The surface this nanobody covers is made of helices and an adjoining loop, and it offers a mix of hydrophobic side chains, charged groups and exposed backbone. It belongs to an adenylyltransferase AadA C-terminal domain-containing protein from Morganella, and the sequence shown may be one domain of that protein.

Target sequence: MPLLNGDAAVIFDAVPQTDLKRAFSATLAQWNTPEDWENDECNIILALSRIAYTLTTWHIASKADAAAWLAESISDPQLQQLLQAAKHSYLTGESFPVSDKQAISCCILSLRALCDEKLS

Starting nanobody (VHH): EVQLVESGGGLVQPGRSLTLSCAASGFTLSFFIMGWYRQAPGKQRELVAAISSGTTDYADSVKGRFTISRDNAKNSIYLQMNSLRPEDTALYYCARIIKVGGRYKADVWGQGTQVTVSS

Here is the predicted structure of the unmutated complex.
Amino acid sequence: MPLLNGDAAVIFDAVPQTDLKRAFSATLAQWNTPEDWENDECNIILALSRIAYTLTTWHIASKADAAAWLAESISDPQLQQLLQAAKHSYLTGESFPVSDKQAISCCILSLRALCDEKLS
Amino acid sequence: EVQLVESGGGLVQPGRSLTLSCAASGFTLSFFIMGWYRQAPGKQRELVAAISSGTTDYADSVKGRFTISRDNAKNSIYLQMNSLRPEDTALYYCARIIKVGGRYKADVWGQGTQVTVSS
Repeated sequence: MPLLNGDAAVIFDAVPQTDLKRAFSATLAQWNTPEDWENDECNIILALSRIAYTLTTWHIASKADAAAWLAESISDPQLQQLLQAAKHSYLTGESFPVSDKQAISCCILSLRALCDEKLS
Repeated sequence: EVQLVESGGGLVQPGRSLTLSCAASGFTLSFFIMGWYRQAPGKQRELVAAISSGTTDYADSVKGRFTISRDNAKNSIYLQMNSLRPEDTALYYCARIIKVGGRYKADVWGQGTQVTVSS
């Protein structure tokens, strides 16, 4: 029985949300303590921004656009400043300021918590 | 267990004042844009006021009469409603807000508190 008249394009569905949530959960599990983001702080903040964007909107954004969106969507001024700094470093190649390690840890853990909330 | 719980609604006469409260649990309220929405009978839910880390925003119909405020220590927001009018009668909802496509979108809602302004 030939299936040549079947619509193969109709069989291609979007990735189910449960599969995507499972993949994000595995990714987030890498980032628990400062040792996990040492020397990679900017990239991890940008990755968390993209995950938060996708979990909120179910669309894909660039690192810069996701960081900008998140900075506009939150209210915490230290986190806004760090998101803008990460976006700036990404777009320009300038170094990301890492001198306030406590603020960076609070930022990453806060973004982790937001993502975890969307996954539950 | 992200949750918003409103209180302070009631029956009041026109021209009087009322303060609504909203307590957040399961998240840090100051981290997010927060707002009050209302839904009058037969109407769609509308944003009344929003507060972020340095700005407030109000619907034109309530400017000068309503004030949104935030107490980070109590993880709460408030809506001070002065000079109440019968058209302010509505179910009032506390909401956590995220911007999507440049527009406010609530992603967490309270159950609402009824405000009735009757002469």

Residues are numbered sequentially along each chain, not by an antibody numbering scheme. All structures and binding outcomes here are computational estimates, and none has been measured.

In the starting design, the binder's Phe31 in CDR1, Ser53 in CDR2 and Arg70 in the framework all hydrogen bond to Ser75 in the target's loop. Arg96 and Asp107 in CDR3 form salt bridges with Glu117 and Lys118, respectively, on a target helix. Each variant is made from the running best and compared with it.

The thing to know about changing lysine 99 to tyrosine is that it weakens the predicted interaction with the target. This CDR3 lysine hydrogen bonds through its backbone to the target's Trp69 and Ser73. Tyrosine could in principle do the same, but the variant cannot be placed reliably, so its contacts offer no explanation. The starting design remains the running best.

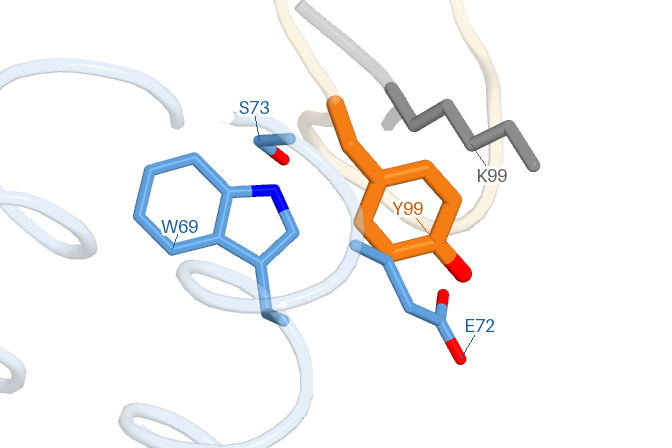
Lysine 99 to tyrosine, laid onto the earlier design's pose, with the old side chain gray, the new one orange and the target's Trp69, Glu72 and Ser73 blue. Dashes in these pictures mark polar contacts in a single prediction; the discussion ignores those that don't recur across predictions.

The model suggests that changing serine 52 to histidine, in CDR2, leaves affinity lower than before. Ser52 only grazes the target's Ser75, and the position of the histidine variant is uncertain. A ring may be too large so near the hydrogen bonds that converge on Ser75, and the serine stays.

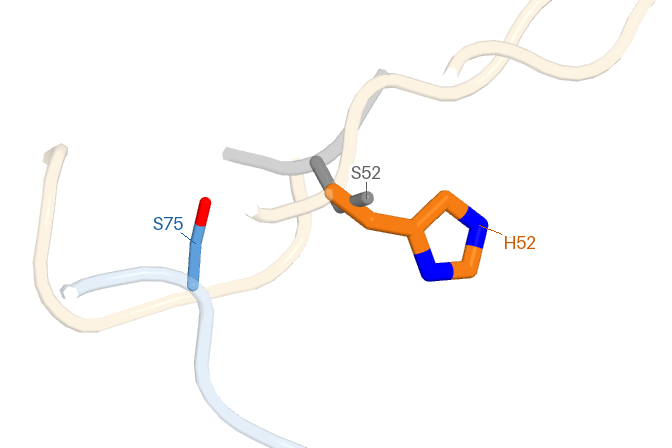
Serine 52 to histidine, beside the target's Ser75.

Here's what changing phenylalanine 31 to isoleucine does to this binder: it raises predicted affinity greatly. In CDR1, Phe31 rests against the target's Ile74, Asp76, Leu79 and Ser110 and makes a backbone-to-backbone hydrogen bond with Ser75. Isoleucine gives up that packing but bonds to the backbones of both Ser75 and Asp76. The smaller side chain probably lets the two main chains fit together more comfortably. This variant becomes the running best.

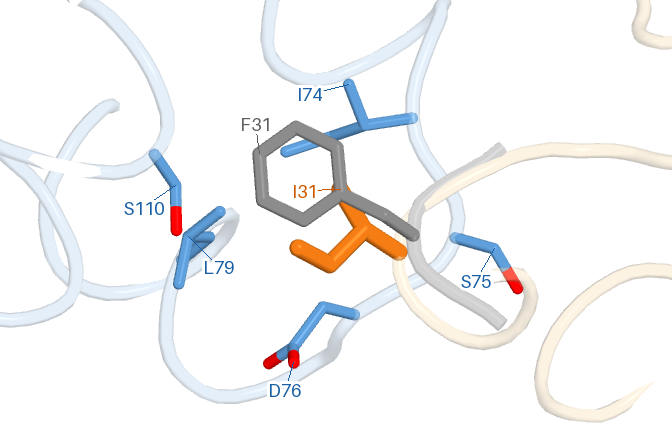
Phenylalanine 31 to isoleucine, with the target's Ile74, Ser75, Asp76, Leu79 and Ser110.

Given the substitution of arginine 96 to lysine, the model would expect binding that is greatly diminished. Arg96 forms the CDR3 salt bridge with the target's Glu117, and the lysine variant has no dependable bound structure. Since the positive charge is preserved, the loss may reflect arginine's longer reach or its ability to offer a carboxylate paired hydrogen bonds. Arginine is retained.

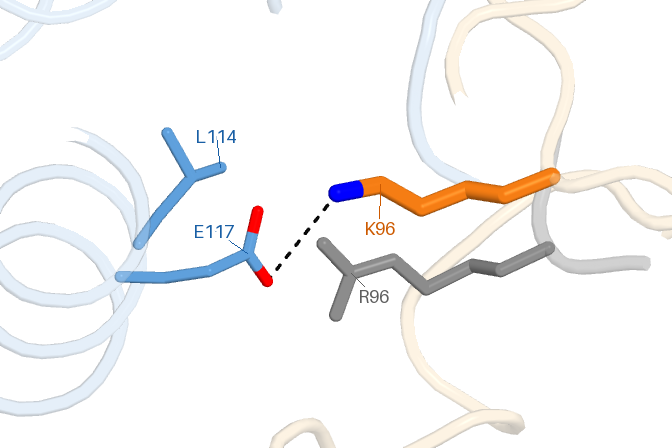
Arginine 96 to lysine, near the target's Leu114 and Glu117.

Changing isoleucine 98 to tyrosine, in CDR3, strengthens the modelled interaction with the target. Isoleucine lies against the target's Thr56, Trp69 and Ser73. Tyrosine keeps Thr56 and Trp69 while letting go of Ser73, and elsewhere the binder's Ile33 gains contact with the target's Ile74. An aromatic ring may suit the surface beside the tryptophan better, and a small adjustment in CDR1 could also contribute. Tyr98 is carried forward along with Ile31.

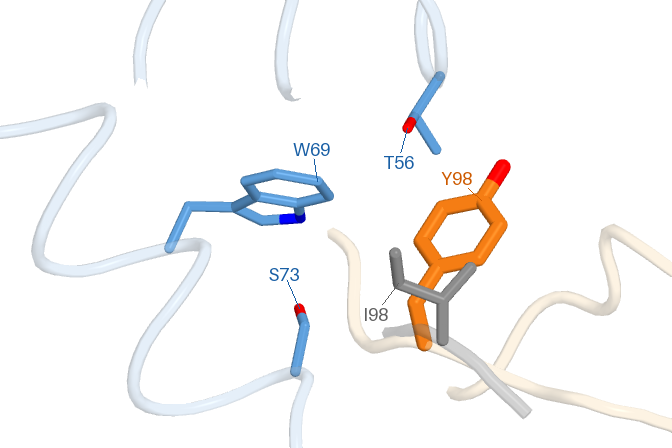
Isoleucine 98 to tyrosine, with the target's Thr56, Trp69 and Ser73.

The model suggests that changing phenylalanine 32 to glutamine leaves affinity much lower than before. In the running best, this CDR1 residue sets its ring against the target's Leu114 and hydrogen bonds through its backbone to Ser75. The variant's placement is unresolved, but a polar amide is plausibly a poor replacement for a hydrophobic ring next to leucine. Phe32 stays.

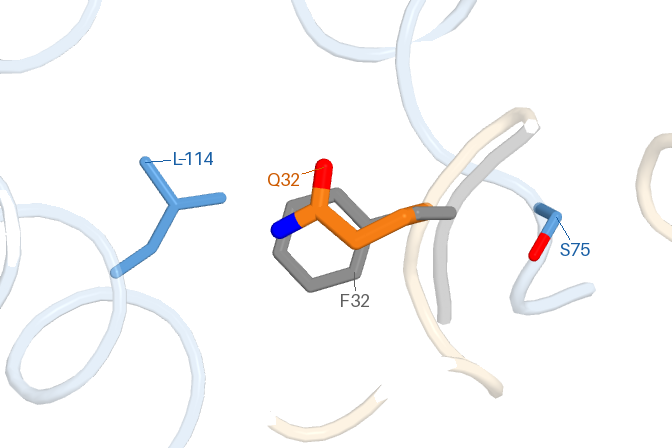
Phenylalanine 32 to glutamine, with the target's Ser75 and Leu114.

Here's what changing serine 30 to glutamate does in CDR1: it lowers computed affinity sharply. Both residues make a backbone hydrogen bond to the target's Ser75, and the binder's Ile31 even gains packing against Asp76, so the contacts do not account for the loss. An added negative charge may be unwelcome near a target loop that carries an aspartate, although no direct repulsion is modelled. The substitution is dropped.

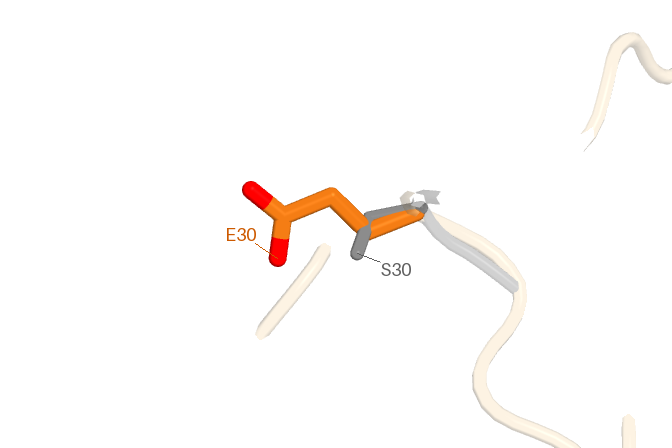
Serine 30 to glutamate, with no target residue close enough to be drawn.

With phenylalanine 27 changed to asparagine, the model would expect much poorer binding. This CDR1 phenylalanine only brushes the target's Glu117, and asparagine makes similarly faint contact with Ala113 and Glu117. So small a difference at the interface explains little. A phenylalanine here often supports the fold of CDR1 in antibody domains, so its removal may unsettle the neighbors that do engage the target. The running best keeps Phe27.

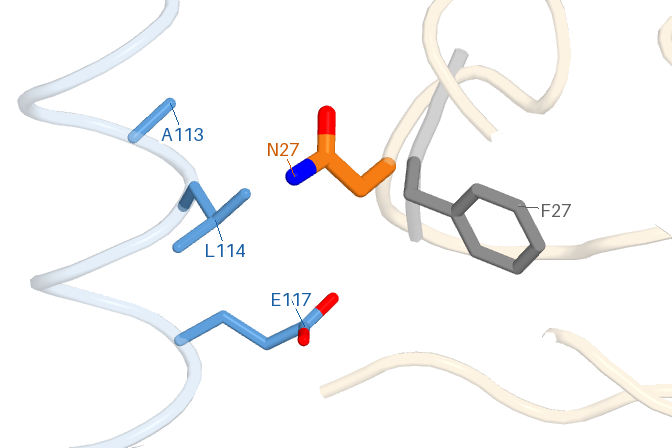
Phenylalanine 27 to asparagine, near the target's Ala113, Leu114 and Glu117.

The thing to know about lysine 99 to tyrosine, now made alongside Ile31 and Tyr98, is that it again weakens the predicted interaction. This time the variant can be placed, and tyrosine keeps both the backbone hydrogen bonds to the target's Trp69 and Ser73 and the packing that lysine now has against Glu72. What it lacks is a positive charge, which may be useful near that glutamate even without a salt bridge. Lysine stays.

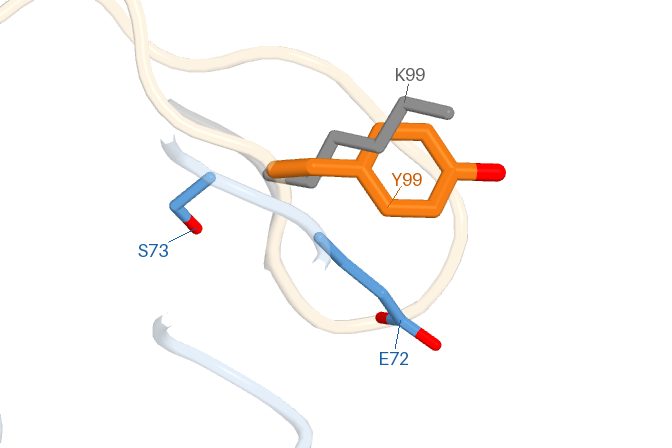
Lysine 99 to tyrosine, beside the target's Glu72 and Ser73.

The model suggests that changing isoleucine 33 to leucine leaves affinity about where it was. Ile33, in CDR1, sits against the target's Ser73 and Ile74, and leucine touches these and Ser75 as well. The two hydrophobic side chains are the same size and appear to serve about equally, with no clear benefit from the added contact. The running best is unchanged.

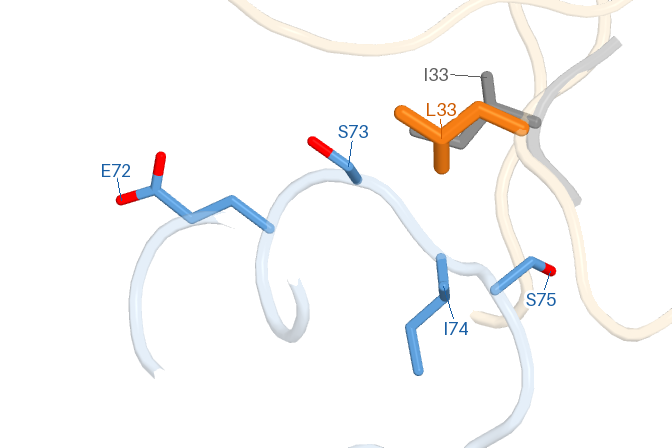
Isoleucine 33 to leucine, with the target's Glu72, Ser73, Ile74 and Ser75.

Here's what changing lysine 99 to asparagine does to this binder: it lowers predicted affinity by a wide margin. The backbone hydrogen bonds to the target's Trp69 and Ser73 survive, but the shorter side chain no longer lies against Glu72. One reading fits both replacements: tyrosine sacrifices the charge, while asparagine sacrifices the charge and the packing and so pays more. Lys99 is kept.

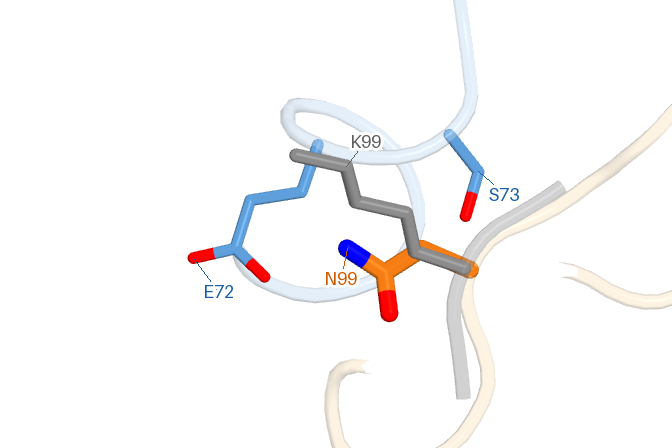
Lysine 99 to asparagine, beside the target's Glu72 and Ser73.

Given the substitution of isoleucine 33 to methionine, the model would expect binding that is essentially unaltered. Methionine holds on to the target's Ser73 but loses Ile74. Together with the leucine result, this suggests that the position accepts medium-sized hydrophobic side chains without much regard to their shape. Ile33 remains in the running best.

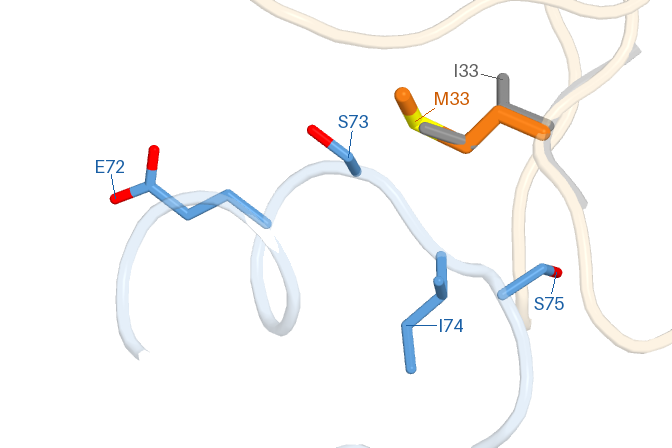
Isoleucine 33 to methionine, with the target's Glu72, Ser73, Ile74 and Ser75.

Changing valine 100 to phenylalanine, in CDR3, greatly strengthens the modelled interaction. Valine hardly reaches the target, making only glancing contact with Trp69, whereas phenylalanine settles against Tyr53, Thr57 and His59. The larger ring probably helps by covering a partly aromatic patch that valine leaves unused. The binder's Ser30 loses its backbone hydrogen bond to the target's Ser75, apparently an affordable cost. Phe100 joins Ile31 and Tyr98 in the running best.

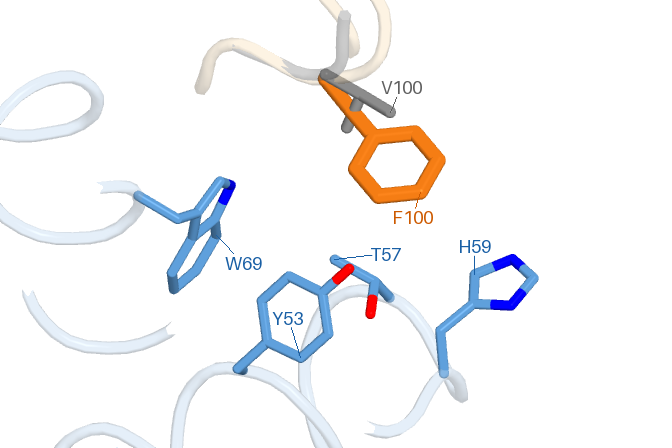
Valine 100 to phenylalanine, with the target's Tyr53, Thr57, His59 and Trp69.

The model suggests that changing aspartate 107 to leucine leaves affinity far lower than before. This CDR3 aspartate forms a salt bridge with the target's Lys118 while lying close to the similarly charged Glu117. Leucine merely skims Thr56 and Lys118, and the binder's Arg96 is no longer close to Lys118. Both like-charge pairings are thus relieved, but losing the salt bridge seems to matter much more. Asp107 is retained.

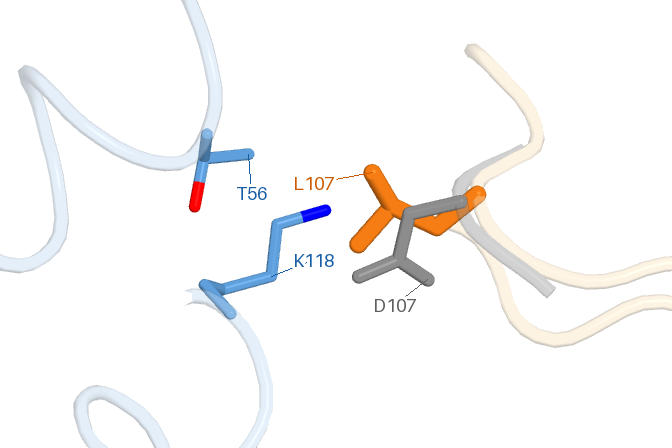
Aspartate 107 to leucine, near the target's Thr56 and Lys118.

Here's what changing arginine 96 to asparagine does: it lowers computed affinity steeply. The salt bridge to the target's Glu117 disappears, and the short, neutral asparagine finds no lasting contact of its own. The binder's Ile31 gains contact with the target's Ile74, and the like-charge pairings at binder positions 96 and 107 go away, but these changes do not compensate. As lysine also fares badly, the site appears to need arginine's geometry along with its charge. Arg96 stays.

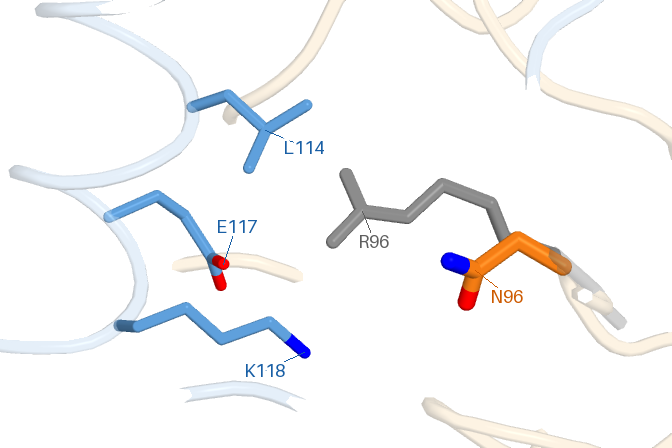
Arginine 96 to asparagine, with the target's Leu114, Glu117 and Lys118.

Given the substitution of isoleucine 31 to tyrosine, the model would expect diminished binding. In the running best, Ile31 hydrogen bonds backbone to backbone with the target's Ser75 and leans on Leu79. Tyrosine keeps the bond but trades Leu79 for Asp76, and the binder's Ile33 loses contact with the target's Ile74. Like the earlier comparison with phenylalanine, this suggests that an aromatic ring is too bulky for CDR1 to sit well against the loop. Isoleucine is kept.

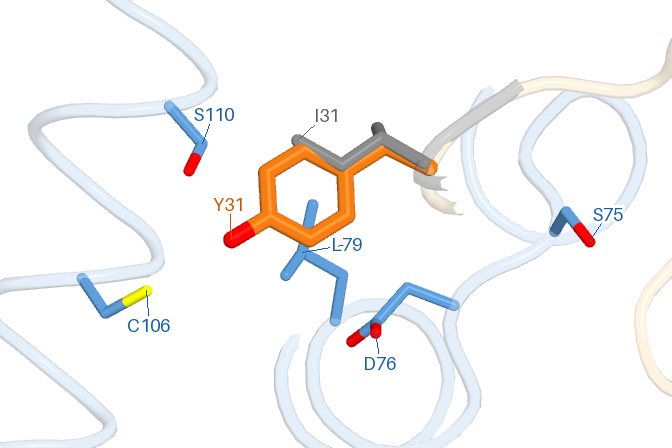
Isoleucine 31 to tyrosine, with the target's Ser75, Asp76, Leu79, Cys106 and Ser110.

The best design overall combines phenylalanine 31 to isoleucine, isoleucine 98 to tyrosine and valine 100 to phenylalanine. It is predicted to bind far better than the starting design, and its interface is modelled with confidence.

Final sequence: EVQLVESGGGLVQPGRSLTLSCAASGFTLSIFIMGWYRQAPGKQRELVAAISSGTTDYADSVKGRFTISRDNAKNSIYLQMNSLRPEDTALYYCARIYKFGGRYKADVWGQGTQVTVSS

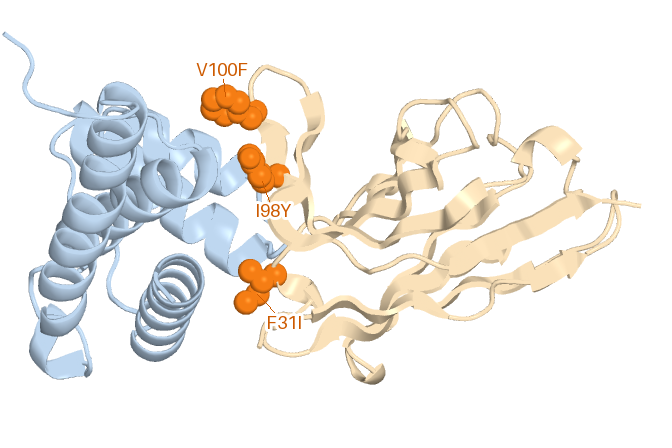
The whole final complex, with the target pale blue, the binder pale orange and the side chains that differ from the start as orange spheres.

The predictions favor a binder that fits closely around the target's Ser75, with hydrogen bonds from the backbone of position 31 and from Ser53 and Arg70, though the last two are not varied here. Position 31 does better with isoleucine than with an aromatic ring, and positions 30 and 52 do better with serine than with glutamate and histidine, respectively. Position 33 is more forgiving, accepting isoleucine, leucine or methionine.

On the target's helices, the predictions favor aromatic packing and matched charges. The binder's Tyr98 covers Thr56 and Trp69, its Phe100 reaches Tyr53, Thr57 and the nearby loop residue His59, and its Phe32 meets Leu114. Binder Arg96 and Asp107 pair with the target's Glu117 and Lys118, while the long, positive Lys99 is preferred beside the target's Glu72. The substitutions to avoid are those that neutralize these three charged binder positions, exchange Arg96 even for lysine, or put a polar amide in place of Phe32 or Phe27, the latter despite how little it touches the target.